# Antibody variants against ribosomal protein uL18

The target is large ribosomal subunit protein uL18 from Mycoplasma pneumoniae.

Target sequence: MKTRTEQRRLRHKRIVKKIRATNHDNRVVLMVIKSLNHISVQAWDFSQNIVLASSSSLALKLKNGNKDNAKLVGQDIADKLVKLKLTNVVFDTGGSKYHGRIAALAEAARERGLNF

Starting Fv, numbered sequentially along each chain: VH: QVQLVESGGGVVRPGRSLRLSCAASGFTDGLYIDNWVRQAPGKGLEWVAYIVNIGGTKYYRDSVKGRFTISRDDSKNTLYLQMNSLRTEDTAVYYCARNSYFWDDGPLYLSGMAVWGLGTTVTVSS VL: DIVMTQSPLSLSVTPGEPASISCRSSQSLLSSSGNTLLDWYLQKPGHSPQLLIYLLSNRASGVPDRFSGSGSGTEYTLKISRVEAEDVGVYYCMQSLGQSNTFGQGTKLEIK

This is the structural model for those sequences.
Amino acid sequence: MKTRTEQRRLRHKRIVKKIRATNHDNRVVLMVIKSLNHISVQAWDFSQNIVLASSSSLALKLKNGNKDNAKLVGQDIADKLVKLKLTNVVFDTGGSKYHGRIAALAEAARERGLNF
Amino acid sequence: QVQLVESGGGVVRPGRSLRLSCAASGFTDGLYIDNWVRQAPGKGLEWVAYIVNIGGTKYYRDSVKGRFTISRDDSKNTLYLQMNSLRTEDTAVYYCARNSYFWDDGPLYLSGMAVWGLGTTVTVSS
Amino acid sequence: DIVMTQSPLSLSVTPGEPASISCRSSQSLLSSSGNTLLDWYLQKPGHSPQLLIYLLSNRASGVPDRFSGSGSGTEYTLKISRVEAEDVGVYYCMQSLGQSNTFGQGTKLEIK
């Protein structure tokens, strides 16, 4: 049986493969990177394989990546994308469950004007 | 350089429809936003709608929402504005215009509308 | 929508003298990432609009350095240090902070 980290990475590979197969209008992909102490998000253009914007609890100089700080990360990435007029996105949990810190990030981003 | 050419303007009665086209030529690769901007006779500029060339992000001014549809055909490098249920207050010269994205020392920025077409005239009258 | 109000609406200037056009927004145009999302456009008689200034103070390609943009809060200014005959036309500010973009009503610049 594979470790929790290996299982998460396998789930994430399947998520990315599905997004590439179904994202026909090339919406920006918000990819969440969660660790024990911090949370990060990258906004991708998968067609060109480039990162258009990013945010993290580290880059915001926050003490940790808890639920409240994940909201700030979600707000920050949304603000960066809204000013760029890139508001239609696909949300990628990075292979983790949609709850807790990830849900807080996503809902904050949605409240700040991202559609997903 | 990119050149934008509008077409499809004309004279129609209220309640009818028109479709405007904006053909782009020259270098058009990369990330950009296409806009429709209109100008009623003797009046100022009024932004109408935009569409980003990726992801289908688009937005409309409130007064045209539900009546106008902005779209692109990327294979033809052409921007469209479908105008339904036209009203006399929609009478204007319609311009297409383009913003470009650029990187400056790390972050991505959006420039203003640096490229403009010559406009096409829409007249809605009884 | 964010309302943009220009003043004056009309301006007559002797060639070689400075001109100043003001634009006020109904709310701050400062984005959370530190940019002020205000552009300036010129429409010369019989022509399409052209971009002069973007992101408050950046001159577009080919725009002479006698044009400058500044501002803070809700007040913005376009300055022309020395007006020339080709500067005649209507000047518009535009905000792009909101989901919809909004122009000011325009300022007509004429030569005395």
């Amino acid at each position: 049986m594979k470790t929790r980290t290996e299982q998460r990475r396998l789930r994430h590979k399947r998520i990315v493969k599905k997004i590439r197969a179904t994202n026909h209008d090339n919406r920006v992909v918000l990819m969440v990177i969660k660790s024990l102490n911090h949370i990060s998000v990258q906004a991708w253009d998968f067609s060109q394989n480039i990162v258009l914007a990013s945010s993290s609890s580290l880059a915001l100089k926050l003490k940790n990546g808890n639920k409240d700080n994940a909201k700030l990360v979600g707000q920050d990435i949304a603000d960066k994308l809204v000013k760029l007029k890139l508001t239609n996105v696909v949300f990628d949990t990075g292979g983790s469950k949609y709850h807790g810190r990830i849900a807080a990030l996503a809902e904050a981003a949605r409240e700040r004007g991202l559609n997903f | 350089q990119v050149q934008l050419v509008e077409s499809g303007g004309g004279v129609v009665r209220p309640g009818r429809s028109l479709r405007l086209s904006c053909a782009a030529s020259g270098f058009t690769d990369g990330l950009y936003i296409d806009n429709w901007v209109r100008q009623a006779p003797g009046k100022g500029l009024e932004w109408v709608a935009y569409i980003v060339n990726i992801g289908g992000t688009k937005y409309y001014r409130d007064s045209v929402k539900g009546r106008f549809t902005i779209s692109r055909d990327d294979s033809k490098n052409t921007l469209y504005l479908q105008m339904n249920s036209l009203r006399t207050e929609d009478t204007a010269v319609y311009y297409c215009a383009r913003n470009s994205y650029f990187w400056d020392d790390g972050p991505l920025y959006l420039s203003g509308m640096a490229v403009w077409g010559l406009g096409t005239t829409v007249t809605v009258s009884s | 929508d964010i309302v943009m109000t220009q003043s004056p609406l009309s301006l007559s200037v002797t060639p070689g003298e400075p001109a100043s056009i003001s634009c006020r927004s109904s709310q701050s145009l400062l984005s959370s990432s530190g940019n002020t999302l205000l552009d300036w456009y010129l429409q010369k008689p019989g022509h399409s609009p052209q971009l002069l200034i973007y992101l408050l103070s950046n001159r577009a390609s080919g725009v002479p350095d006698r044009f400058s943009g500044s501002g803070s809060g809700t007040e913005y200014t376009l300055k022309i240090s020395r007006v020339e005959a080709e500067d005649v036309g209507v000047y518009y500010c535009m905000q792009s902070l909101g989901q919809s973009n909004t122009f000011g009503q325009g300022t007509k610049l004429e030569i005395k």

All structures and effects on binding described here come from computational prediction rather than laboratory measurement.

## Trial 1: VH V52Q, VH G55E and VL S32K

For VH V52Q, VH G55E and VL S32K together, the predicted verdict is strongly unfavorable. In the starting design, VH V52 rests against target K85, the VH G55 backbone hydrogen-bonds to target D25, N26 and N88, and VL S32 bonds to target D79. The variant cannot be placed reliably, so its contacts offer no explanation.

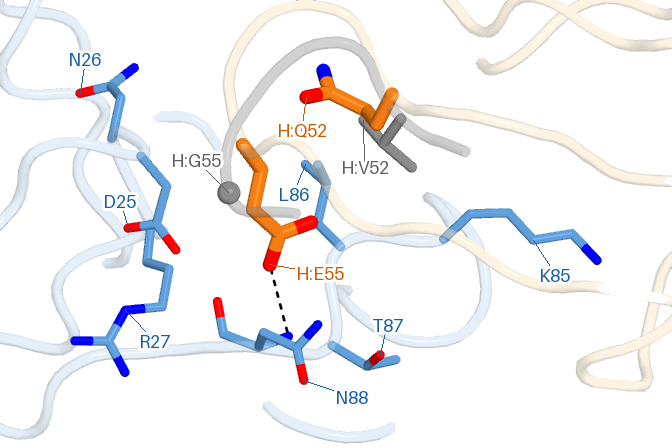
VH G55E and V52Q near target D25, N26, K85 and N88, with old side chains gray, new ones orange and target residues blue. Dashes in these pictures mark polar contacts in a single prediction; the text counts only contacts that most of the models share.

## Trial 2: VH Y50D

VH Y50D is predicted to bind far worse than the starting design. The tyrosine lies against target K85, and aspartate keeps that contact while adding a salt bridge. However, K85 loses its contact with VH V52 and its hydrogen bond to the VL S96 backbone. A charge pair here apparently cannot replace an aromatic ring.

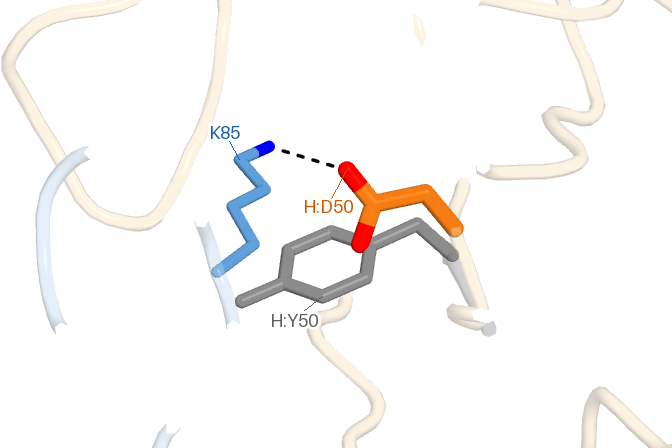
VH Y50D beside target K85.

## Trial 3: VH G30T, VL L97Y and VL N101W

With VH G30T, VL L97Y and VL N101W, predicted binding comes out stronger than for the starting design. The old residues hardly engage the target. Now VH T30 meets target Q48, VL W101 lies against target K85, and VL Y97 touches target K83 while its backbone bonds to K85. The larger side chains plausibly bury more surface, though their shares cannot be separated. All three are carried forward.

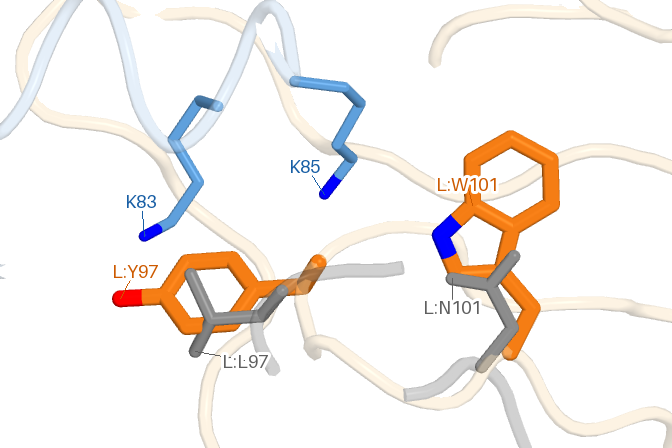
VL L97Y and N101W with target K83 and K85.

## Trial 4: VH L31K, VH G55H and VL S96Y

Making VH L31K, VH G55H and VL S96Y is expected to compromise binding severely relative to the best design so far. VH K31 trades glancing hydrophobic contacts for a salt bridge to target D45, and VL Y96 keeps the backbone bond to target K85. VH H55 reaches target D25, R27 and N88 but gives up glycine's backbone pairing, a loss that may outweigh the gains.

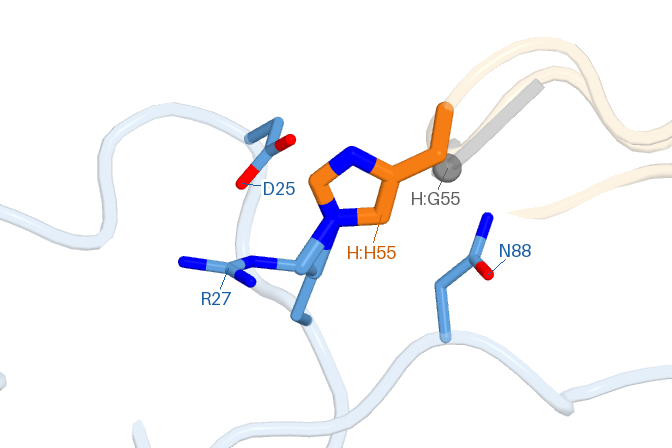
VH G55H near target D25, R27 and N88, with the old binder laid onto the new pose.

## Trial 5: VH T30L and VH Y59T

VH T30L with VH Y59T weakens predicted affinity. VH L30 still meets target Q48, while VH T59 loses the tyrosine's faint touch on target T87. Elsewhere, VL Y97 lets go of target K83 and K85, so the cost may be indirect.

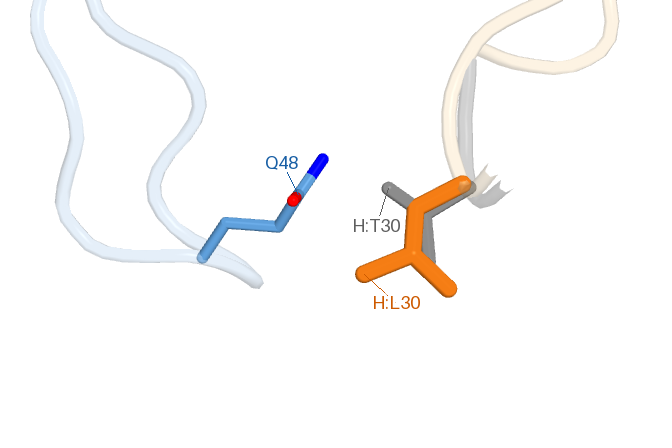
VH T30L beside target Q48.

## Trial 6: VH W103R

For VH W103R, the computed verdict is neutral. Tryptophan covers target I50 and L52, whereas arginine hydrogen-bonds to the backbone of target V51. This CDR-H3 position seems not to depend on the ring's packing. The mutation is not kept.

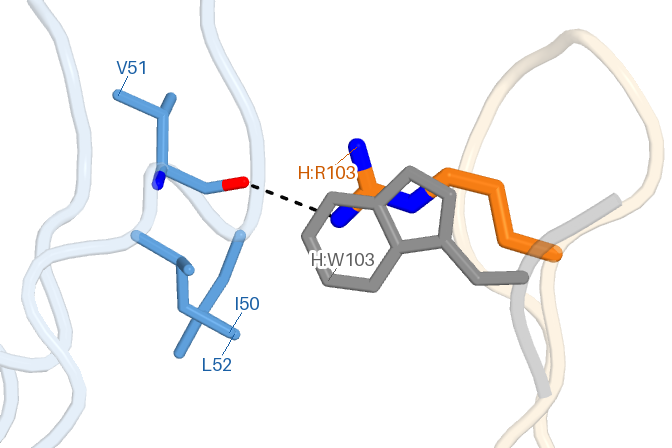
VH W103R alongside target I50, V51 and L52.

## Trial 7: VH G55R and VL Y97Q

VH G55R with VL Y97Q is predicted to be far worse than the best design so far. Arginine bonds to the target backbone from K85 to N88, but glycine's pairing with target D25 and N26 disappears. VL Q97 loses the tyrosine's contact with target K83 and only grazes K85. Either loss could be responsible.

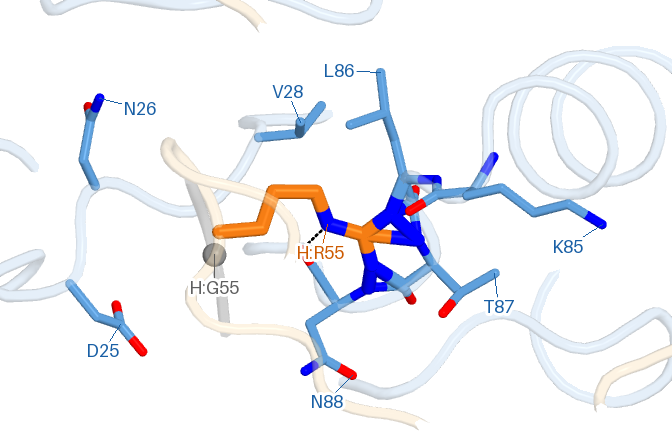
VH G55R among target D25, N26, V28 and K85 through N88.

## Trial 8: VH L108A

With VH L108A, modelled binding comes out weaker than for the best design so far. Both residues touch target L52 and L84, and alanine even adds a backbone hydrogen bond to L52. Its methyl group probably fills the space by these leucines less completely.

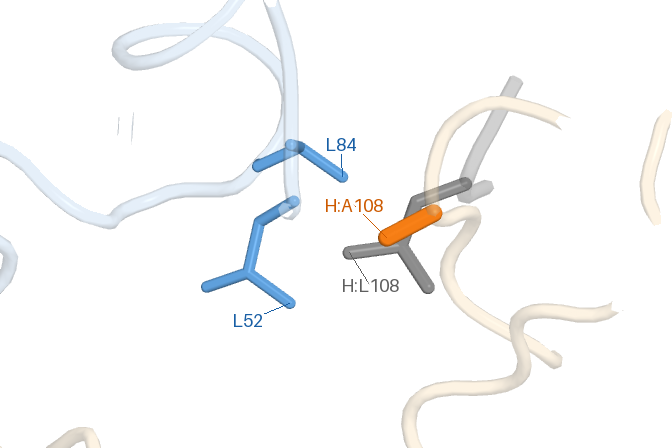
VH L108A with target L52 and L84.

## Trial 9: VH I33E and VL S96Y

If VH I33E and VL S96Y are introduced, binding is expected to suffer badly. Both original residues engage target K85, the isoleucine through packing and the serine through its backbone. No dependable binding arrangement emerges for the variant. A buried charge or a crowded lysine is a possible cause, but no contacts confirm either.

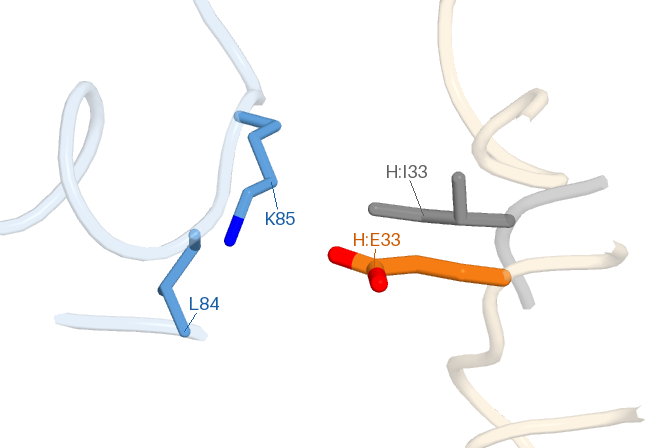
VH I33E near target L84 and K85.

## Trial 10: VH Y50W

VH Y50W leaves predicted affinity essentially as it is, and tyrosine stays. Tryptophan lies against target K85 just as tyrosine does. Taken with the aspartate result, this suggests that the position needs a broad aromatic surface beside the lysine.

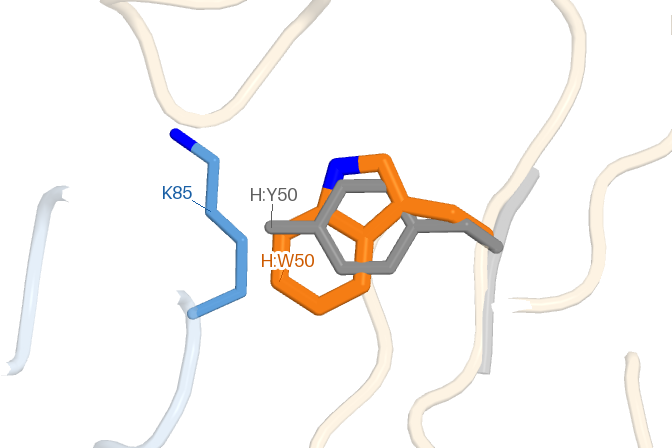
VH Y50W beside target K85.

## Trial 11: VH V52Y

The predicted verdict on VH V52Y is strongly unfavorable. Valine sits against target K85, whereas the tyrosine variant yields no trustworthy placement. The same happens in trial 1, which includes glutamine here, so space for a longer side chain may be lacking.

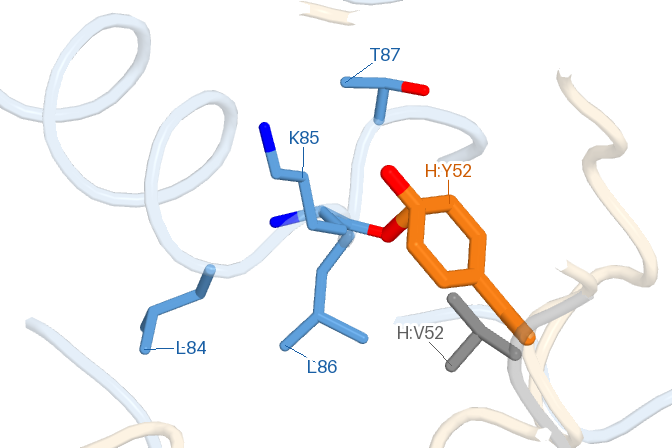
VH V52Y near target L84, K85, L86 and T87.

## Trial 12: VH W103I

VH W103I makes no appreciable difference in the prediction and is not kept. Isoleucine only brushes target I50, giving up tryptophan's packing on I50 and L52. As with arginine, the result suggests that this packing contributes little.

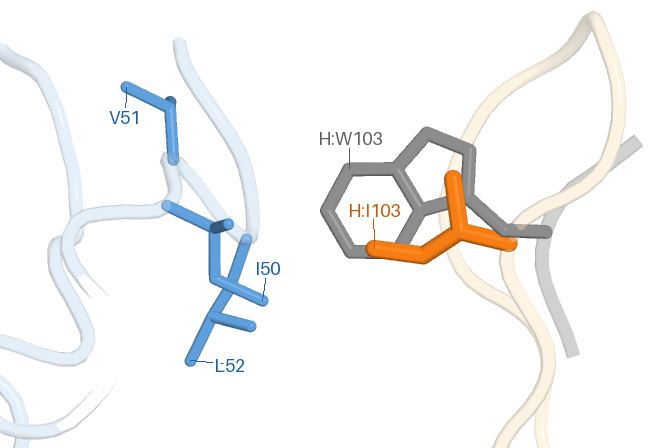
VH W103I alongside target I50, V51 and L52.

## Trial 13: VL N35D

With VL N35D, computed binding comes out stronger than for the best design so far. In that design the asparagine has no lasting target contact. Aspartate forms a salt bridge with K83 on a target helix, and VL S33 also gains a hydrogen bond to that lysine. A complementary charge with almost no added bulk is the likely benefit. The mutation is carried forward.

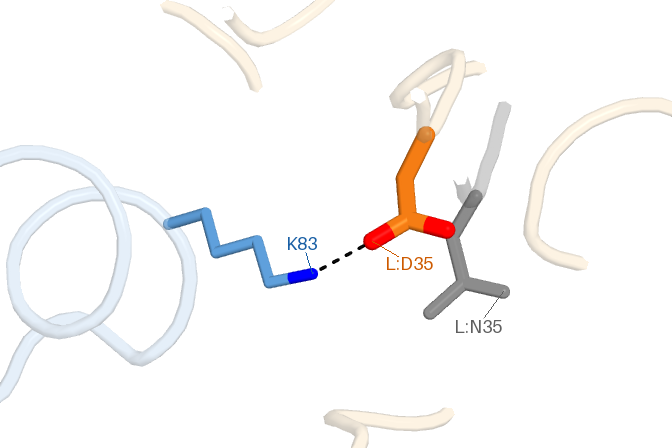
VL N35D beside target K83.

## Trial 14: VH T57I and VL S96T

Adding VH T57I and VL S96T is expected to improve binding. VH T57 only skims the target loop, whereas isoleucine settles against target L86 and N88. VL T96 preserves serine's backbone bond to target K85. Better hydrophobic packing is a reasonable explanation, although neither mutation is tested alone. Both are carried forward.

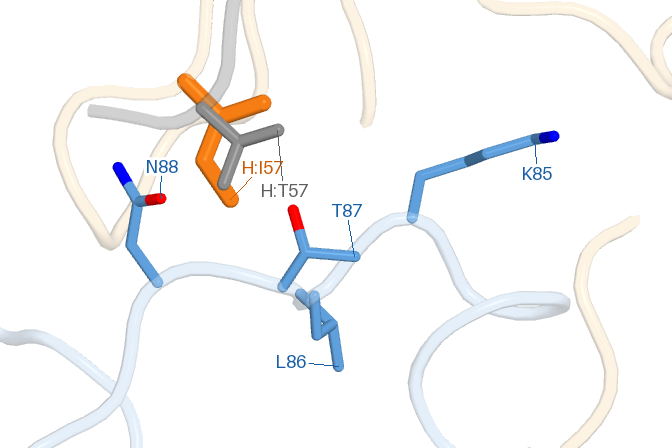
VH T57I near target K85, L86, T87 and N88.

## Trial 15: VH T30G and VL S32T

VH T30G with VL S32T lowers predicted affinity. VL T32 adds a hydrogen bond to target D79, which serine merely touches in the best design so far. VH G30 nearly loses contact with target Q48, and VH L110 parts from target L84. The lost packing may count for more than the new bond.

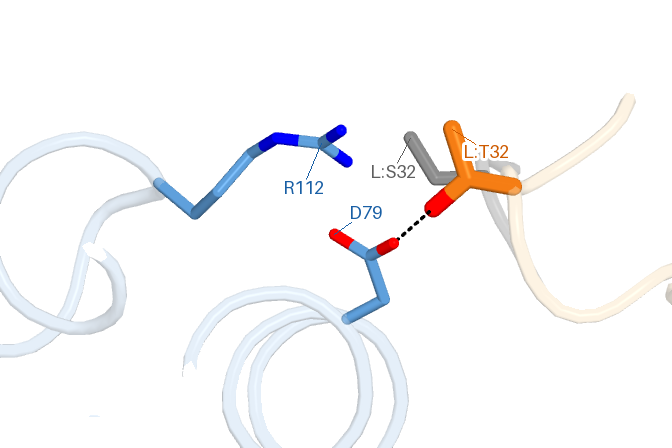
VL S32T with target D79 and R112.

## Trial 16: VL S32N

For VL S32N, the modelled verdict is neutral, and serine stays. Asparagine retains the contact with target D79 and adds a hydrogen bond. That bond seems to bring little, perhaps because it only replaces bonds to water.

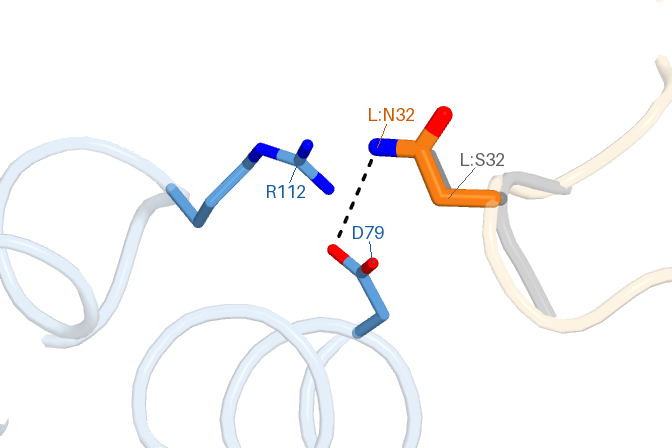
VL S32N with target D79 and R112.

## Trial 17: VH G55T, VH I57A and VL Y97E

VH G55T, VH I57A and VL Y97E together are predicted to be far worse than the best design so far. VH T55 loses glycine's backbone bonds, VH A57 gives up the packing on target L86 and N88, and VL E97 loses the backbone bond to target K85. All three sites loosen, so none can be singled out.

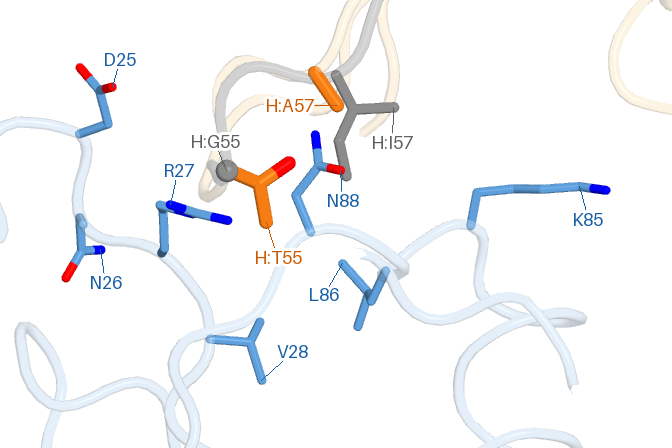
VH G55T and I57A near target D25, N26, L86 and N88.

## The overall best design

The best design is the one from trial 14, carrying VH G30T and T57I with VL N35D, S96T, L97Y and N101W. It is predicted to bind far better than the starting design, and its interface is modelled with confidence.

Final sequence: VH: QVQLVESGGGVVRPGRSLRLSCAASGFTDTLYIDNWVRQAPGKGLEWVAYIVNIGGIKYYRDSVKGRFTISRDDSKNTLYLQMNSLRTEDTAVYYCARNSYFWDDGPLYLSGMAVWGLGTTVTVSS VL: DIVMTQSPLSLSVTPGEPASISCRSSQSLLSSSGDTLLDWYLQKPGHSPQLLIYLLSNRASGVPDRFSGSGSGTEYTLKISRVEAEDVGVYYCMQTYGQSWTFGQGTKLEIK

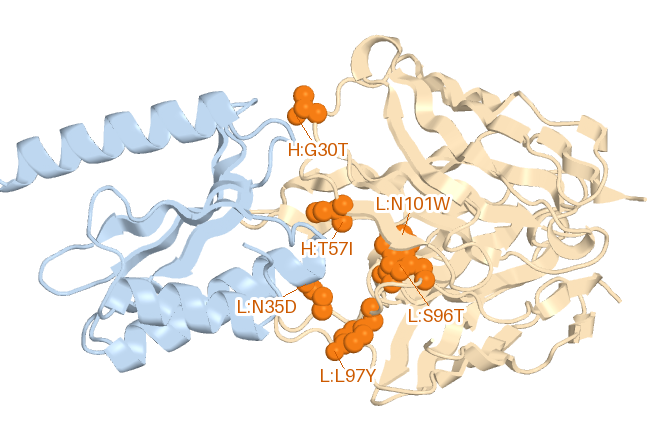
The whole final complex, with the target pale blue, the binder pale orange and side chains that differ from the start shown as orange spheres.

## What the target asks of a binder

The predictions favor a binder that grips target K83 through N88 and treats the two lysines differently. Target K83 suits a nearby carboxylate, supplied by VL D35. Target K85 suits nonpolar packing from VH I33 and VL W101, with backbone hydrogen bonds from VL T96 and Y97. Nearby, an aromatic residue at VH 50 and a compact valine at VH 52 are preferred.

Target L52, L84 and L86 favor substantial hydrophobic partners, including VH L108, Y101 and I57, while VH T30 covers target Q48. Glycine is the safest choice at VH 55, where the backbone pairs with target D25 and N26. Every variant replacing it fares far worse, though each carries other mutations too.

VH 103 tolerates varied side chains, and VL 32 accepts serine or asparagine. The predictions argue against aspartate at VH 50, a large residue at VH 52 and a shortened one at VH 108. From combined mutations only, they also caution against glutamate at VH 33 and tyrosine at VL 96.